Mutational analysis of a minibinder against an Agenet domain-containing protein

The target is an Agenet domain-containing protein from Pentapetalae, possibly a single domain of it, with the sequence: MSYAHKETVEICKKQEGLVSSYYTATVLAAIARTKYLVRYETRFSEDRTRLLVESVDEADIRPLPPPNLEVSEKVDAYVNDAWWVGKIVRKVDPNYYVKLDSTGTVVHCPFYKVRVHLEWEHGKWVIQ

The starting design is a 63-residue minibinder with the sequence: MKGLSEARRRKFRKAARVVRNSDGMTAQELGRYLMSVPKSDAEMDLFIRFLNEVPVAEWYLDQ

The two are predicted to dock like this:
Amino acid sequence: MSYAHKETVEICKKQEGLVSSYYTATVLAAIARTKYLVRYETRFSEDRTRLLVESVDEADIRPLPPPNLEVSEKVDAYVNDAWWVGKIVRKVDPNYYVKLDSTGTVVHCPFYKVRVHLEWEHGKWVIQ
Amino acid sequence: MKGLSEARRRKFRKAARVVRNSDGMTAQELGRYLMSVPKSDAEMDLFIRFLNEVPVAEWYLDQ
């Protein structure tokens, strides 16, 4: 799988071997067979003057997922500048309460900050 | 960013300008440029830190 210069992608971050969050980034360069230089869209350098640049393994990169309106208990919640994997534990229309897998905390999310959790496997989007 | 020789700083300034002005390049072309001799994982790590830590204005000091 190859990613193009300036392509918008998501960078998968893991906790204990499982993806816990996705950060949006822009591909800059292919710097090895399996590594890319990327620039994040929401993570900053330490001095906060610019967006963070990082070398990332291809295995931790995925395309942006398609928009999906299907109902699912397993979701990603947009909190702290990333999509965090979790589960809906309560619905109060038009909002959701999502328990985050990474922290076990429950966050209150408006509907536009919740999406169906999709996994990117062998070039296909799958629901887990 | 401390500990960089002036020769390495000059090389990194030029490379940083290339990254910033890379609109006409593919990811493979830019990657090949950035991995030109000398290349090593350690030098690439230093360059990435340079991109994140050195003010952009300083990238143009030796033009």
């Amino acid at each position: 799988m190859s990613y193009a210069h300036k392509e918008t992608v998501e960078i998968c971050k893991k906790q204990e071997g499982l993806v816990s969050s996705y950060y949006t980034a822009t591909v800059l360069a292919a710097i090895a067979r399996t590594k890319y230089l990327v620039r994040y869209e929401t993570r900053f350098s330490e001095d906060r003057t610019r967006l963070l640049v990082e070398s990332v393994d291809e295995a931790d990169i995925r395309p942006l997922p398609p928009p999906n309106l299907e109902v699912s208990e397993k979701v990603d919640a947009y909190v702290n500048d990333a999509w965090w994997v979790g589960k809906i534990v309560r619905k109060v229309d038009p909002n959701y309460y999502v328990k985050l897998d990474s922290t076990g905390t429950v966050v209150h999310c408006p509907f536009y900050k919740v999406r169906v959790h999709l996994e990117w496997e062998h070039g296909k989007w799958v629901i887990q | 960013m401390k500990g960089l020789s002036e020769a390495r700083r000059r090389k990194f300034r030029k490379a940083a300008r290339v990254v910033r002005n890379s609109d006409g390049m593919t990811a493979q072309e830019l990657g090949r440029y950035l991995m030109s001799v000398p290349k090593s994982d350690a030098e690439m790590d230093l360059f990435i830190r340079f991109l994140n830590e050195v003010p952009v204005a300083e990238w143009y000091l030796d033009q």

The site comprises target strand residues Val27 to Ala32, Tyr36, Leu37 and Val53 to Ser55, with loop residues Tyr3 to Lys6, Ser45 and Arg50 to Leu52. The binder meets it mainly through its second and third helices and neighboring loops. All structures and effects on binding described here are computed, not measured. Each mutant is built on, and compared with, the best design so far, called the incumbent; mutations always refer to the binder.

1. M35F+N52W places aromatic side chains in two helices. Met35, in helix 2, packs against target Ile31, while Asn52, in helix 3, rests on target Val53 and hydrogen-bonds to its backbone. It seems from the prediction that the pair, when placed in the incumbent, is unfavorable to binding. The mutant has no reliable docked position. The rings may be too bulky, and tryptophan lacks the amide of asparagine, but neither mutation can be blamed individually.

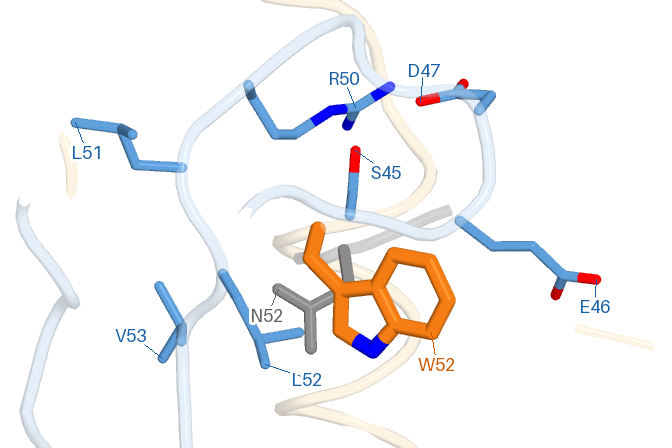
N52W laid onto the incumbent's pose near target Arg50, Leu52 and Val53, with the old side chain gray, the new one orange and target residues blue. Throughout, dashed lines are the polar contacts of just the one model drawn; the text follows the consensus of the predictions, so the two can differ.

2. T26I alters the loop leading into helix 2, where Thr26 only grazes target His5. On the matter of this mutation, predicted binding suffers greatly. The mutant cannot be placed with confidence, and so light a contact hardly explains why. A threonine just ahead of a helix often caps it through its hydroxyl, a role isoleucine could not fill.

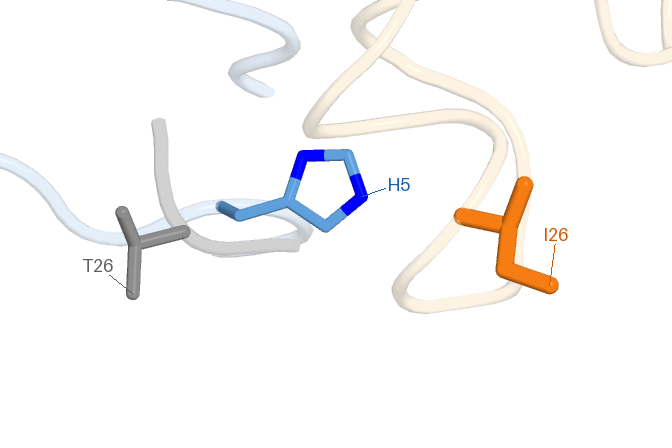
T26I laid onto the incumbent's pose beside target His5.

3. G31A+L34I changes two residues of helix 2. Gly31 lies lightly against target Ala29, Ala30 and Ile31, and Leu34 brushes target Ala29, Ile31 and Leu37. The pair is predicted to weaken binding severely. No dependable pose emerges. The helix may lie too close to the strand to admit an added methyl group or a shifted branch, although the two effects are not separated.

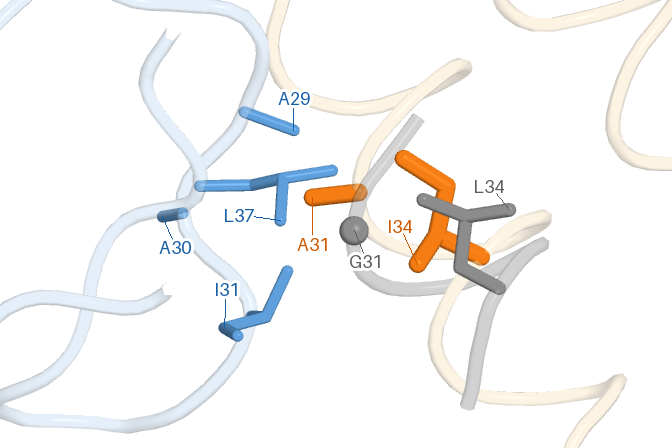
G31A and L34I with target Ala29, Ala30, Ile31 and Leu37.

4. I48V shortens a helix 3 residue that packs against target Leu37 and Ser55. It seems that this mutation is inconsequential for predicted binding, and the incumbent keeps Ile48. Valine makes only glancing contact with target Leu37, Val53 and Glu54. It remains hydrophobic and branched at the β-carbon, which may be enough to preserve the fit.

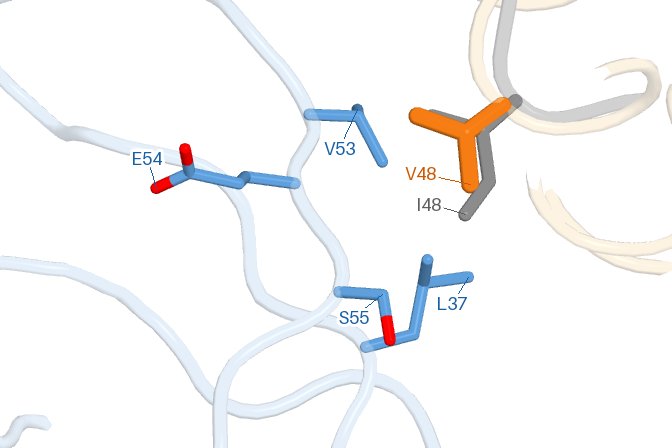
I48V with target Leu37, Val53, Glu54 and Ser55.

5. K14R exchanges one positive residue for another in helix 1, where Lys14 has no persistent contact with the target. As for this exchange, computed binding is essentially unaffected, and it is not adopted. Arginine likewise finds no partner, as might be expected when charge is conserved away from the interface.

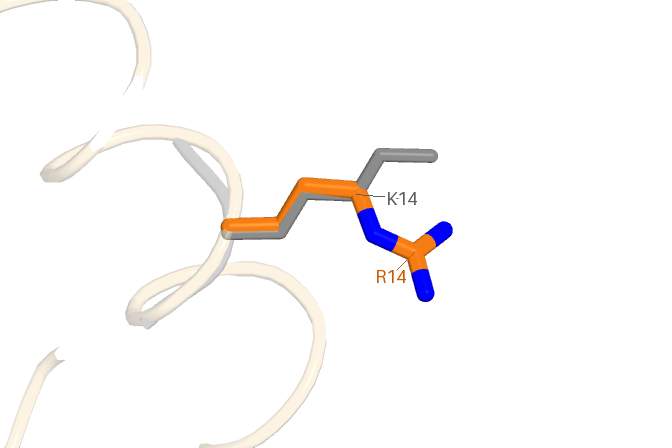
K14R, with no target residue close enough to be drawn.

6. L51N+E53I alters helix 3. Leu51 hydrogen-bonds through its backbone to target Arg50, and Glu53 skims target Asp47 and Arg50. Together the mutations greatly weaken predicted binding. The modelled placement becomes uncertain. Asparagine has the same backbone groups as leucine, so the cause may be a lost hydrophobic side chain, a lost negative charge near target Arg50, or both.

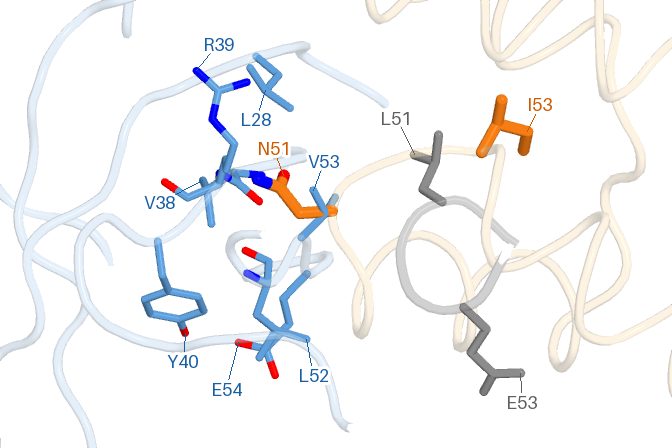
L51N and E53I laid onto the incumbent's pose, with target residues including Leu28, Leu52, Val53 and Glu54.

7. S22T adds a methyl group to a loop serine that hydrogen-bonds to target His5 through both backbone and side chain. This mutation appears, in the prediction, to be unfavorable to binding. The mutant lacks a well-defined pose. Since the hydroxyl survives, the likely difficulty is that branching disturbs its orientation or the shape of the loop.

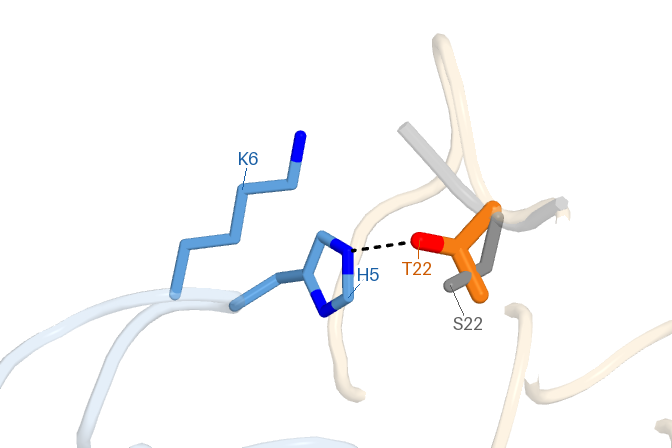
S22T with target His5 and Lys6.

8. F50Y+L51K makes two helix 3 residues more polar. Phe50 has a faint contact with target Arg50, to which the backbone of Leu51 is hydrogen-bonded. On the matter of this pair, modelled binding suffers heavily. No trustworthy complex is obtained. Both mutants that make Leu51 polar fare very poorly, suggesting a need for hydrophobicity there, though each carries a second mutation.

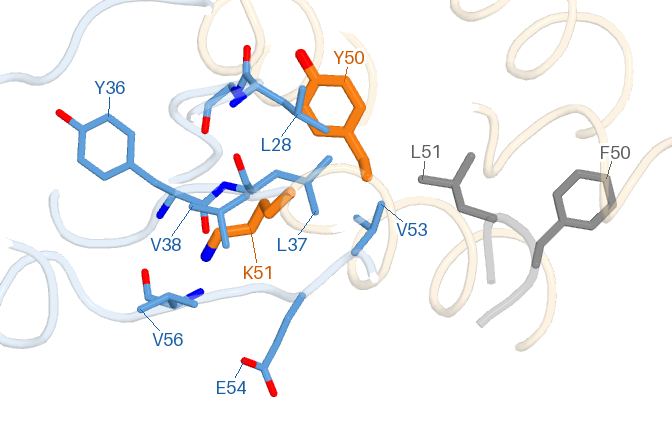
F50Y and L51K laid onto the incumbent's pose, with target residues including Leu28, Leu37 and Val53.

9. V56A trims a helix 4 residue at the fringe of target Arg50. The mutation has no appreciable effect on predicted binding, and the incumbent stands. Alanine retains the same marginal contact, so the two methyl groups removed probably contribute little.

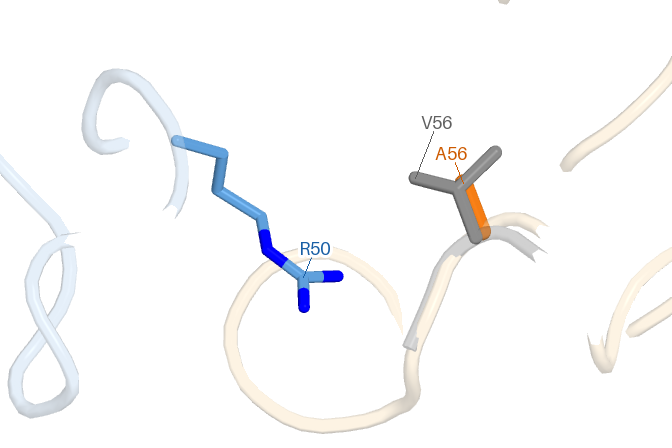
V56A beside target Arg50.

10. A27L enlarges a helix 2 residue that packs against target His5 and Ala29 and shares a backbone-to-backbone hydrogen bond with target Ala30. It seems that leucine, when placed here, is unfavorable to predicted binding. The mutant docks without confidence. Leucine may reach too far for a position whose main chain must come close to the target strand.

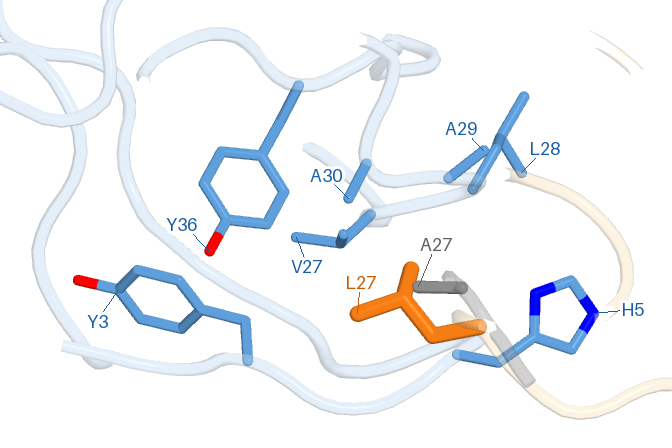
A27L with target residues including Tyr3, His5, Ala29 and Ala30.

11. S22T+E53F combines the earlier loop mutation with an aromatic residue in helix 3. Ser22 hydrogen-bonds to target His5, and Glu53 lightly meets target Asp47 and Arg50. With this combination, computed binding suffers. The pose is again unresolved. S22T alone gives a similar result, so phenylalanine evidently offers no rescue, but its own effect remains unclear.

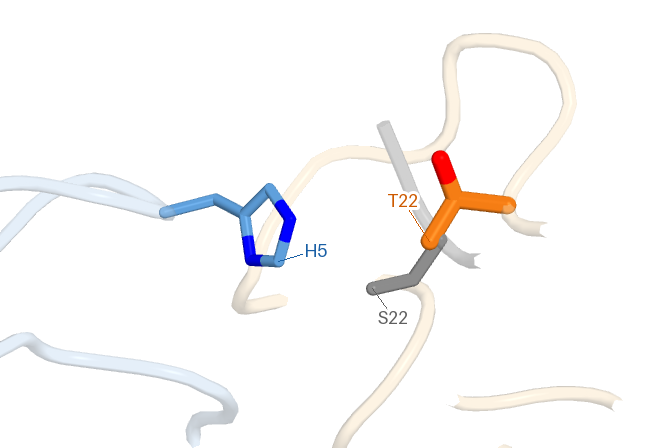
S22T laid onto the incumbent's pose beside target His5.

12. A27V+M35Q revisits two helix 2 positions. Ala27 packs against target His5 and Ala29 and bonds to target Ala30 through the main chain, while Met35 rests on target Ile31. The pair improves predicted binding, and the mutant becomes the incumbent. Binder Val27 keeps the alanine's interactions and extends its packing to target Ala4 and Ala30. Gln35 still packs on target Ile31 and adds a hydrogen bond to the backbone of target Ala30. Compact valine plausibly fills space that leucine overruns, while glutamine offers a methionine-like reach with a polar tip. Either or both could account for the gain.

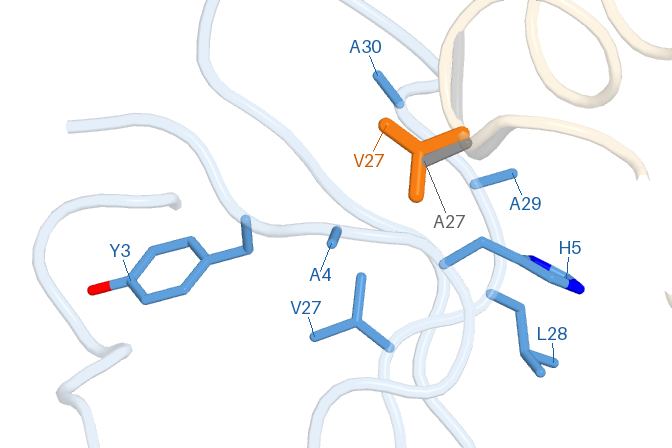
A27V with target residues including Ala4, His5, Ala29 and Ala30.

13. V19I lengthens a helix 1 residue that just reaches target Leu28. It seems that this mutation, when placed in the new incumbent, is unfavorable to modelled binding. No convincing pose is found. The slight original contact explains little, though the extra carbon might crowd either the target or the binder's own core.

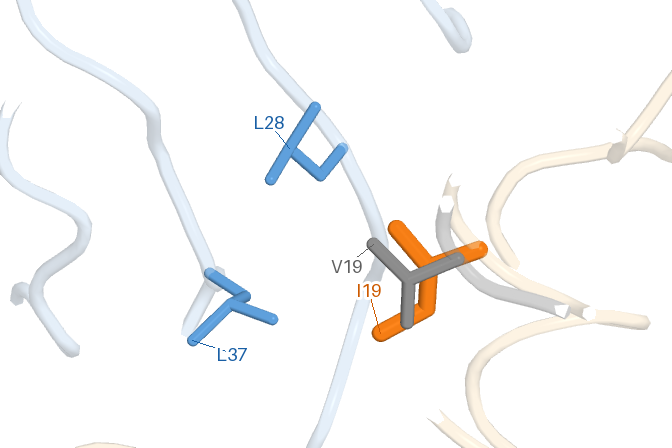
V19I with target Leu28 and Leu37.

14. R8M removes a positive charge from helix 1, where Arg8 makes no sustained contact with the target. On the matter of R8M, predicted binding improves, and the mutation is carried forward. Methionine has no lasting target contact either, so the interface does not explain the result. Reduced repulsion within this strongly basic helix is one possibility.

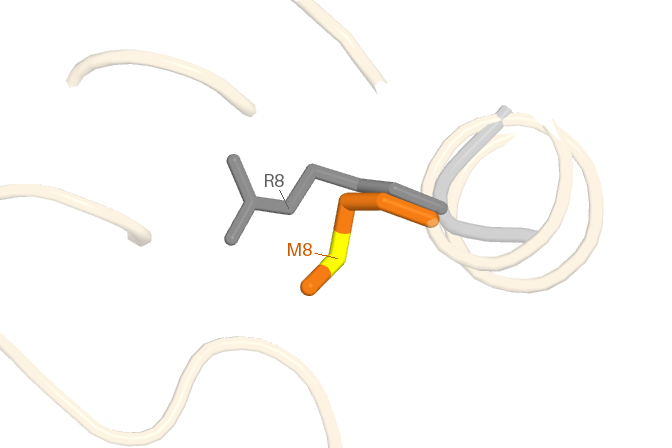
R8M, with no target residue near enough to appear.

15. I48L moves the branch point of the helix 3 side chain that packs against target Leu37 and Ser55. The mutation sharply weakens predicted binding and is discarded. Leucine keeps the packing on target Leu37 but loses that on Ser55, and a new hydrogen bond from binder Gln35 to the backbone of target Ile31 does not compensate. Valine, tolerated in the earlier background, also gives up firm packing on Ser55, so the β-branched shape it shares with isoleucine probably matters more than that contact.

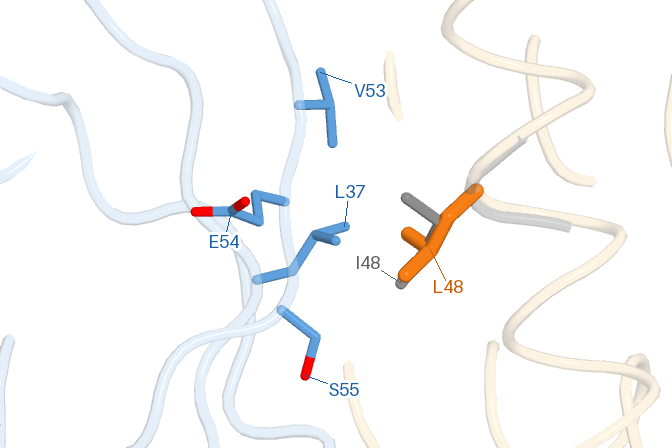
I48L with target Leu37, Val53, Glu54 and Ser55.

16. P38M replaces a proline in the loop between helices 2 and 3, which has no regular contact with the target. This mutation appears highly favorable to predicted binding, and the mutant becomes the incumbent. Met38 forms no steady target contact, but the interface shifts elsewhere. Binder Ser22 transfers its hydrogen bonds from target His5 to Lys6, binder Asp23 loses its salt bridge to target Lys6, and binder Val27 gains a main-chain hydrogen bond with target Ala4. Releasing the proline's constraint may let the binder settle differently, though that link is inferred.

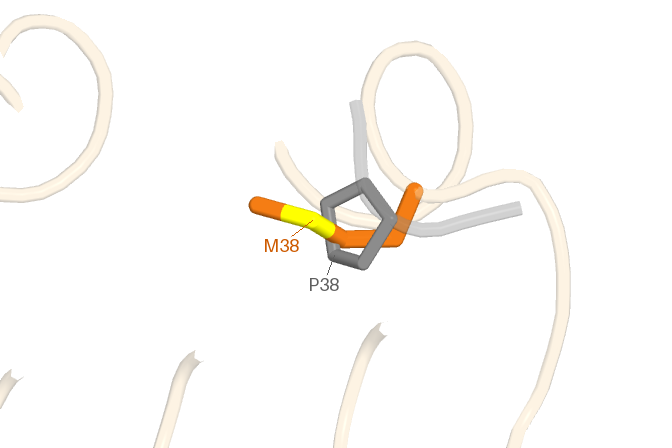
P38M, with no target residue close enough to be shown.

The best design overall carries R8M+A27V+M35Q+P38M. It has a confidently modelled interface and is predicted to bind far better than the starting design. Its sequence is: MKGLSEAMRRKFRKAARVVRNSDGMTVQELGRYLQSVMKSDAEMDLFIRFLNEVPVAEWYLDQ

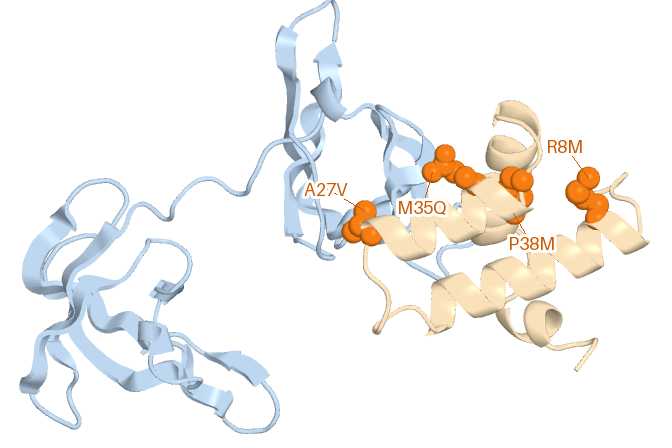
The final complex, with the target pale blue, the binder pale orange and the side chains that differ from the start as orange spheres.

The predictions favor a binder that fits closely along target Leu28 to Ile31 and satisfies exposed backbone groups. Binder position 27 is central: valine there nestles between target Tyr3 to Lys6, Val27 to Ala30 and Tyr36, with main-chain hydrogen bonds to Ala4 and Ala30. Binder Leu30 covers target Leu28 and Ala29, and binder Met44 and Gln35 cover target Ile31. Glutamine, favored in combination with valine, also bonds to the backbone of target Ala30.

On the other side of the site, the predictions favor a β-branched hydrophobic residue at binder position 48, against target Leu37, Val53 and Ser55, and probably a hydrophobic one at 51, against target Val53. The amide of binder Asn52 bonds to the backbone of target Val53, while the backbones of binder Leu51 and Val54 engage target Arg50. In the loop before helix 2, serine is preferred at 22, bonding to target Lys6, and threonine at 26. Away from the interface, methionine is favored at 8 and 38, for reasons that remain uncertain.

The predictions disfavor leucine at binder positions 27 and 48, threonine at 22, and isoleucine at 19 and 26. On the weaker evidence of paired mutations, they also argue against aromatic residues at 35 and 52, polar residues at 51, and alanine at 31 together with isoleucine at 34.